Mutations in a minibinder against a Devosia DUF6894 protein

The target was a DUF6894 domain-containing protein from Devosia.

Target sequence: MRYYFDIFDGTGWARDDIGVECASDQQARYQAVLALTELARDLLPPDGSTKELNIRVRLHEELAFSVRLSFDTSAGPALVDPSVMR

Starting minibinder sequence: MKRIKKTIKQEKKDGTEATYTIAAVMEDLGDSYDIRIHVMEDGKLKKAILIYVPKKDVTPKKLYDILSKHLKGSDFLIKETIKLLLFLKN

The predicted pose of the binder on its target:
Amino acid sequence: MRYYFDIFDGTGWARDDIGVECASDQQARYQAVLALTELARDLLPPDGSTKELNIRVRLHEELAFSVRLSFDTSAGPALVDPSVMR
Amino acid sequence: MKRIKKTIKQEKKDGTEATYTIAAVMEDLGDSYDIRIHVMEDGKLKKAILIYVPKKDVTPKKLYDILSKHLKGSDFLIKETIKLLLFLKN
């Protein structure tokens, strides 16, 4: 079956008009997870700023599932109000 | 698993300049490669490509045919991506 992987890079969506042949939903989920991993490697800021990446996996014209990666360092050392860092 | 990233400035058809980043990842699966390509334009994701390519098909001609389906209308990006993939193969 042909799955389509729309990607949110933290600022906007990139629509997939080509798609990828996957044998199952599980294979499509595996591909989405790998794609998020590589996106994180390329897009996450090294300064620890918050970012959210999302992949919406479509089958035909319907949402099959979504995979989200949230990067948040607020659980580490307490951060001051961003206005103090100007 | 091998990866490379290259940033290139290119003038678009409307005369404006854009900065492209091509990030390529190639994983050896034995008889084929799992190839992932992210093309960013001015810091935004423009295209994400996942292809499975038999090792014998990792050639300029075959890669051009494959990538033209994903990067239709952008000969520049296709050619630069091929250079990166051929570099990673070697």

All structures and effects on binding were computed, not measured.

The first candidate carried the binder mutations R3D/H38V/H70Y. The starting binder could not be placed reliably on the target, so the old residues had no assignable partners. The calculation disfavored this combination. Its placement was also uncertain, leaving no contacts to explain the result, and the start remained the parent sequence.

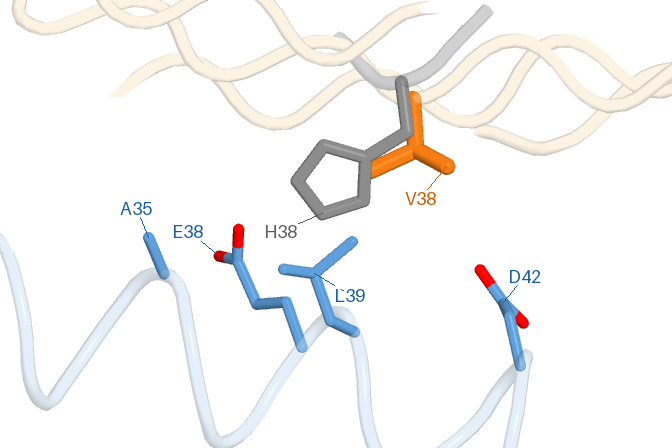
H38V is shown near target A35, E38, L39 and D42, with the old side chain gray, the new one orange and target residues blue. Only one of the repeated predictions is pictured each time, with dashes for its possible hydrogen bonds; the discussion ignores those that don't recur across predictions.

Next came H38F alone, replacing the same histidine, still without known partners, on the binder's third strand. Predicted affinity increased greatly, and this became the parent sequence. The binder now had a defined position, with F38 against target A35, E38 and L39. A nonpolar ring probably suited this largely hydrophobic patch of helix better than polar histidine did.

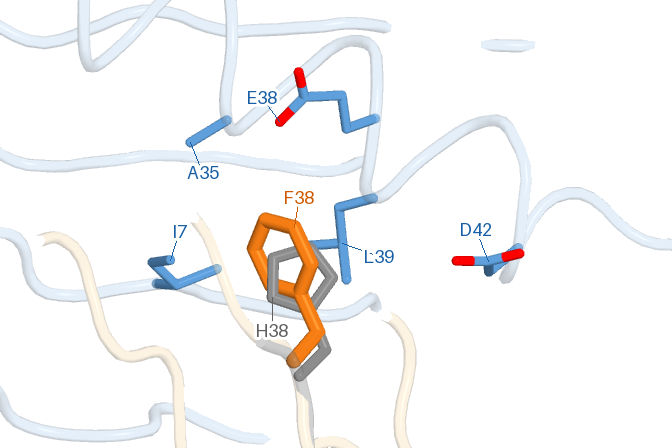
H38F is shown with target I7, A35, E38, L39 and D42.

D34H, on the same strand, replaced an aspartate that hydrogen-bonded to target Q31. It was predicted to weaken binding and was dropped. The histidine kept that bond and also rested against Q31, but binder R36 lost contact with target A35. The bulkier ring may have disturbed its neighbor.

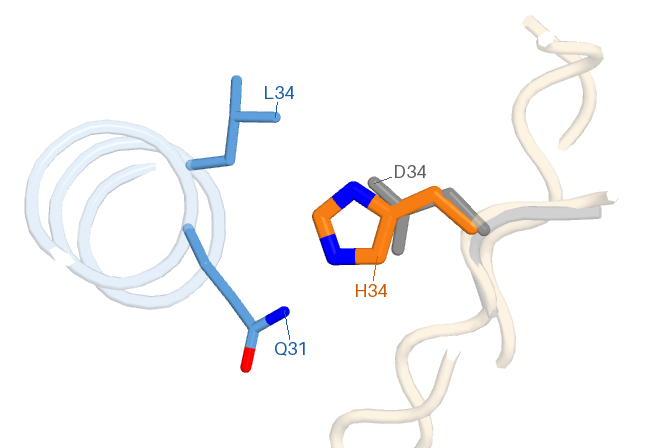
D34H is shown beside target Q31 and L34.

L45F changed a fourth-strand leucine that touched target I7, D9, A14 and L39 and made a backbone hydrogen bond to D9. The mutation was expected to reduce affinity and was not kept. Phenylalanine lost the A14 contact and the hydrogen bond. Binder R36 also lost its packing and salt bridge with target E38, although binder R3 gained a bridge there. The ring probably fitted this site less well than leucine.

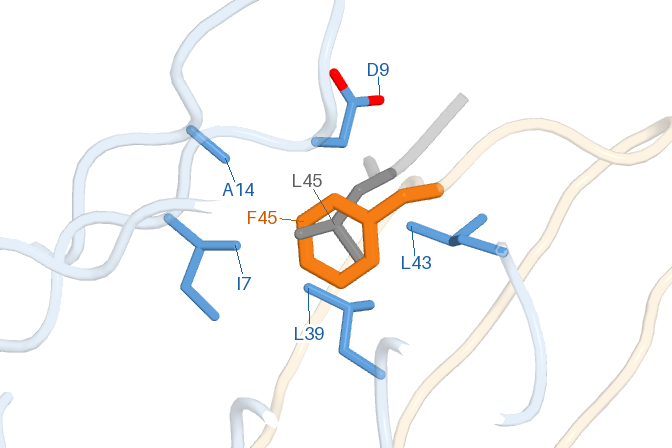
L45F is shown among target I7, D9, A14, L39 and L43.

V25T/D34Q/L45F combined that substitution with changes to second-strand V25, which lay against target E38, and D34, the partner of target Q31. Predicted affinity decreased sharply, so the parent sequence stood. No reliable complex emerged. L45F had been unfavorable alone, and the larger drop suggested an added cost from one or both of the other mutations.

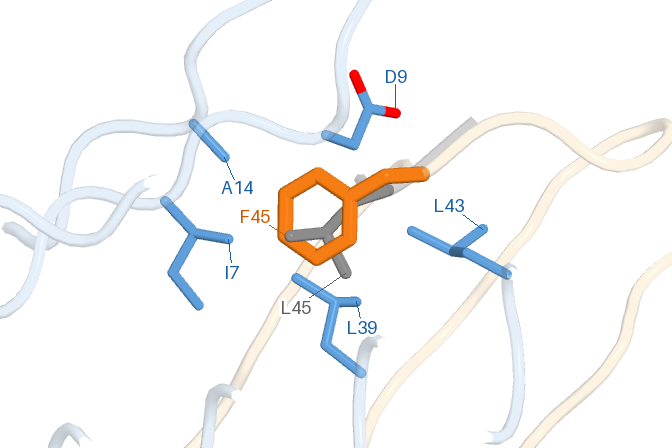
L45F from this combination is shown with target I7, D9, A14, L39 and L43.

In M1R/R3G/A23R, the old M1 only grazed target E38, and second-strand A23 hardly reached target D42. R3, on the first strand, lay against the likewise positive target R41. The trio was predicted to be helpful and entered the parent sequence. R1 formed a salt bridge with E38, R23 packed against D42 and bridged to it, and G3 had no lasting contact. New charge pairs and the removal of a repulsion may both have contributed, although R23 itself sat near R41 and no single mutation could be credited.

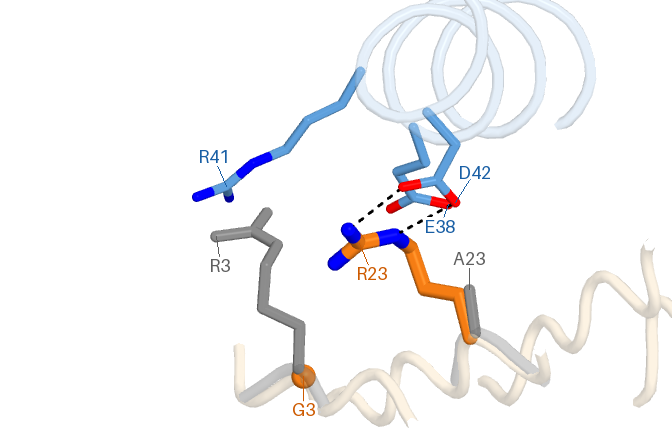
A23R and R3G are shown with target E38, R41 and D42.

V25T/F38A/H70K altered three packing residues: V25 touched target E38, F38 covered target A35, E38 and L39, and H70, in the binder's first helix, met target I18. The calculation strongly disfavored the candidate, and it was discarded. The binder no longer had a dependable position. Removing the F38 ring was a plausible cause, though the other changes could have contributed.

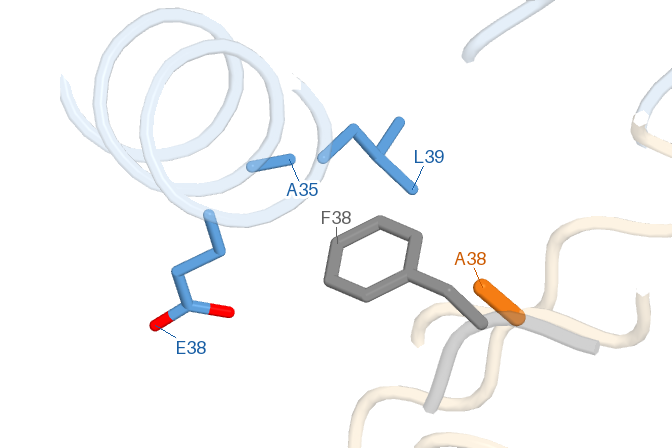
F38A is shown facing target A35, E38 and L39.

R36P/F38Y/K44E changed the same phenylalanine and two basic residues. Binder R36 had hydrogen-bonded to target Q31, lain along L34, A35 and E38, and formed a salt bridge with E38. Binder K44 only brushed target D9 and T11. These mutations were predicted to be very harmful and were left behind. The complex could not be modelled with confidence. Proline removes arginine's interactions and tends to disrupt strands, while tyrosine adds a hydroxyl that can be costly to bury, but neither effect was isolated.

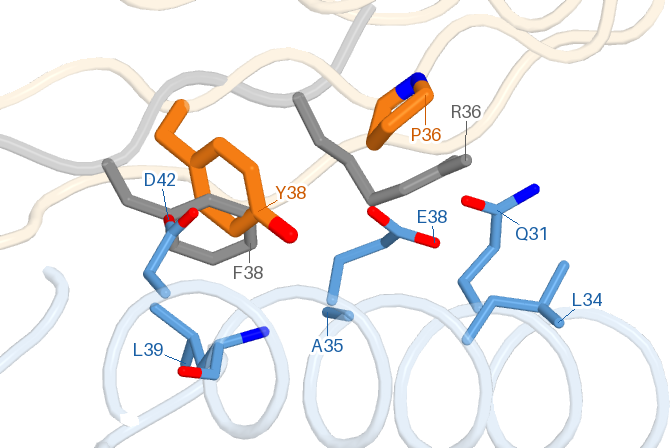
F38Y and R36P are shown with target Q31, L34, A35, E38, L39 and D42.

F38H restored the starting histidine where phenylalanine contacted target A35, E38 and L39. Binding was predicted to weaken greatly, so F38 stayed. Histidine reached E38 and L39 but not A35. Binder L50 shifted from target F5 to V20 and Q31, and binder Y52 lost its packing against Q31. This single change supported the inference that binder position 38 needed a hydrophobic ring.

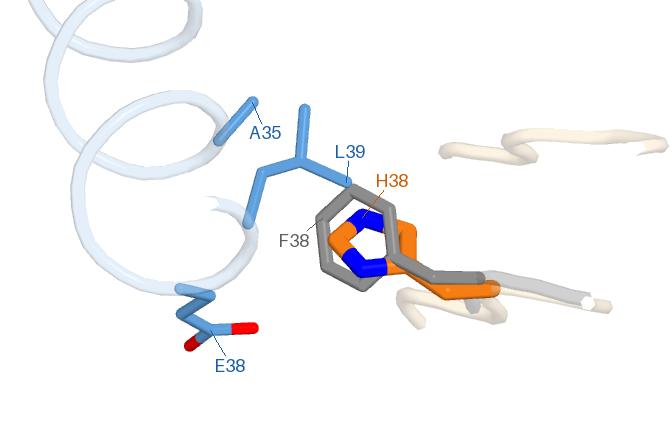
F38H is shown against target A35, E38 and L39.

K44R exchanged the fourth-strand lysine that lightly touched target D9 and T11. It was predicted to be harmless but brought no clear gain, and lysine was retained. Arginine made a salt bridge with D9 and packed against T11. These added contacts did not explain the flat result, though the cost of taking charges out of water may have offset them.

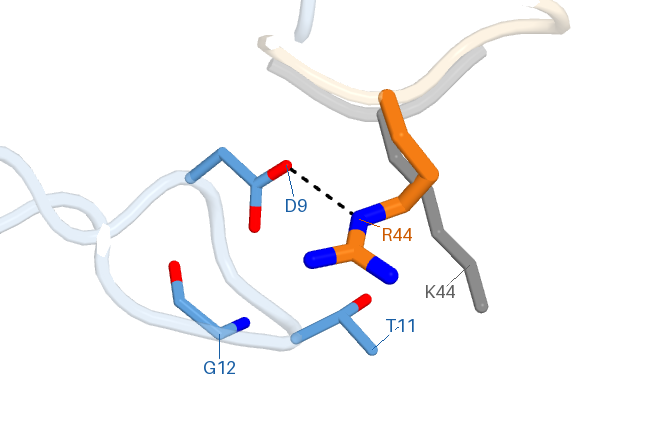
K44R is shown near target D9, T11 and G12.

D34K/M40I replaced two third-strand residues, the aspartate bonded to target Q31 and a methionine resting on target L43. A large decrease in predicted affinity followed, and neither was adopted. K34 lost the hydrogen bond and only skimmed target Q31 and L34, while I40 touched target D42 and L43. Binder L50 gained target V20 and Q31, but binder V25 lost target E38, and binder R36 lost its L34 contact and E38 salt bridge. Either mutation might have loosened the fit along the target helix.

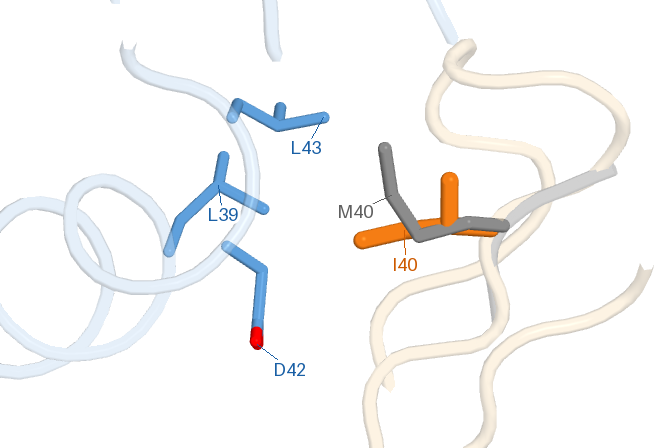
M40I is shown with target L39, D42 and L43.

R1W/L45I changed the arginine paired with target E38 and the leucine contacting target I7, D9, A14 and L39. The pair was disfavored by the calculation, leaving the parent sequence unchanged. Tryptophan found no stable partner. Isoleucine kept the backbone hydrogen bond to D9 but lost I7 and L39, although binder A48 picked up I7. Its different branching may have filled the site poorly, and the lost salt bridge may also have mattered.

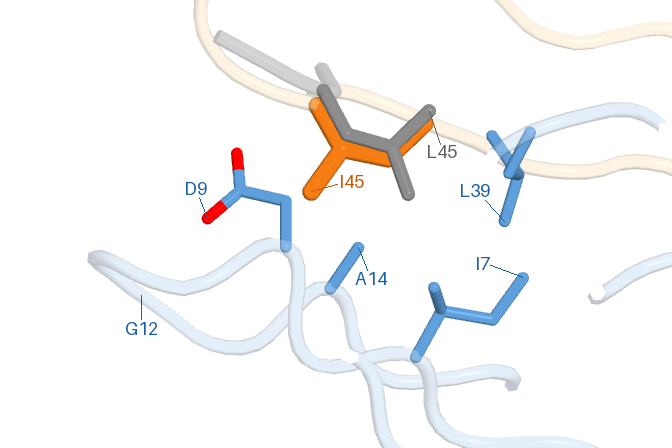
L45I is shown among target I7, D9, G12, A14 and L39.

A48F enlarged a fourth-strand alanine that scarcely reached target I7. The mutation was expected to enhance affinity and joined the parent sequence. F48 packed against target F5, I7 and A35, probably filling hydrophobic space between the target's strand and helix. Binder L50 gained contacts with target V20 and Q31, while binder Y52 stopped packing against Q31.

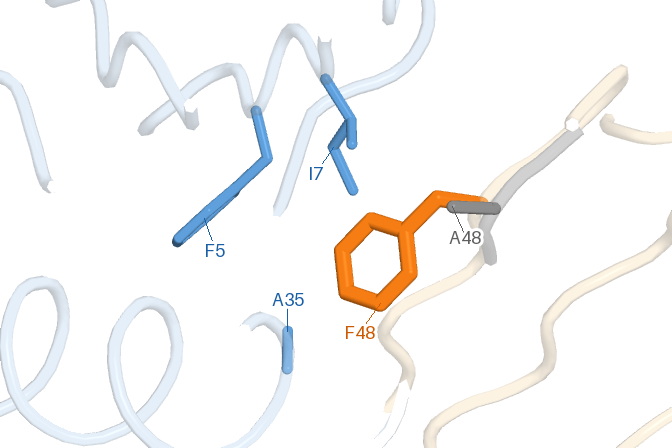
A48F is shown with target F5, I7 and A35.

R1M returned the binder's first residue to methionine. In this parent sequence, the arginine made only glancing contact with target Y30, L34 and E38. Predicted affinity was essentially unchanged, and R1 stayed. Methionine brushed the same residues, suggesting that this position contributed little here.

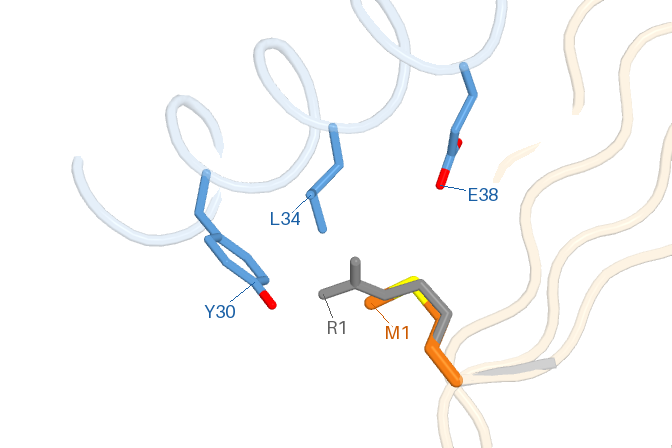
R1M is shown near target Y30, L34 and E38.

K46A trimmed a fourth-strand lysine in marginal contact with target A14. The calculation was about neutral toward it, and it was not carried forward. Alanine touched A14 just as lightly, so the long charged side chain probably added little.

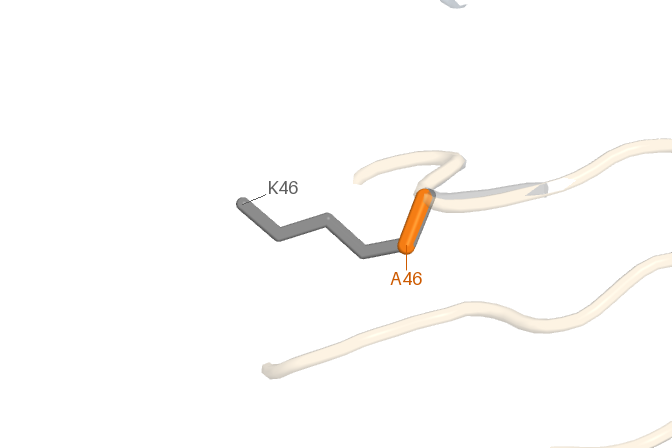
K46A is shown with no target residue close enough to be drawn.

R1V/D34S replaced the arginine that grazed target Y30, L34 and E38 and the aspartate bonded to target Q31. Together they were predicted to strengthen binding, and both were kept. Valine made no persistent contact, serine preserved the Q31 hydrogen bond, and binder E27 gained packing and a hydrogen bond with target Y30. A smaller, neutral residue at position 34 may have let E27 settle there, but the two mutations were not tested separately.

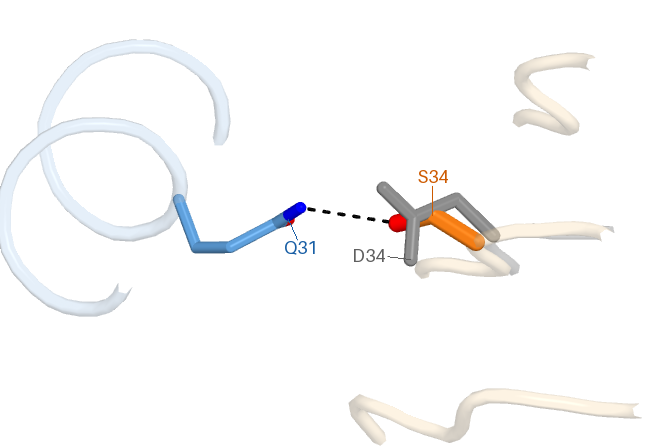
D34S is shown beside target Q31.

That candidate was the best overall, and the calculation favored it far above the start, from which it differed by M1V/R3G/A23R/D34S/H38F/A48F.

Final sequence: VKGIKKTIKQEKKDGTEATYTIRAVMEDLGDSYSIRIFVMEDGKLKKFILIYVPKKDVTPKKLYDILSKHLKGSDFLIKETIKLLLFLKN

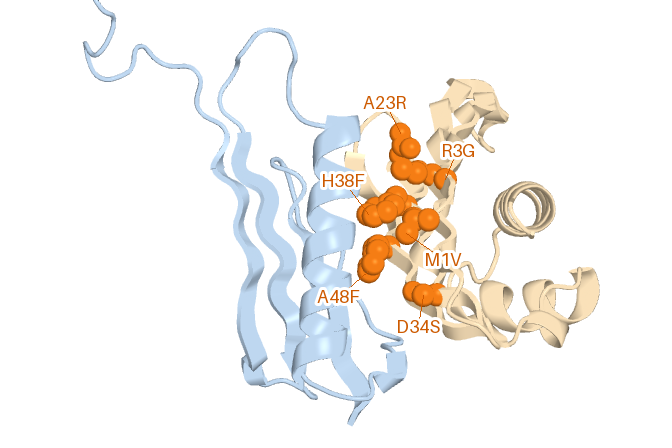
The whole final complex is shown with the target pale blue, the binder pale orange and side chains that differ from the start as orange spheres.

For this target, the predictions favored a hydrophobic center on the binder's third and fourth strands. The clearest evidence supported phenylalanine at 38 against target A35, E38 and L39, phenylalanine at 48 against target F5, I7 and A35, and leucine at 45 with its backbone bond to target D9. Binder V25, M40, L50, Y52 and H70 extended the modelled packing, though none was tested alone.

Around that center, the favored design paired binder R36 with target E38, and binder K5 and R23 with target D42. A small polar serine at binder position 34 hydrogen-bonded to target Q31, and binder E27 did so to target Y30. Binder positions 1, 44 and 46 tolerated the single changes tried. The predictions argued against histidine at binder position 34 or 38 and phenylalanine at 45. Less certainly, because they appeared only in combinations, they also discouraged V25T, D34K, D34Q, R36P, F38A, F38Y, M40I and L45I.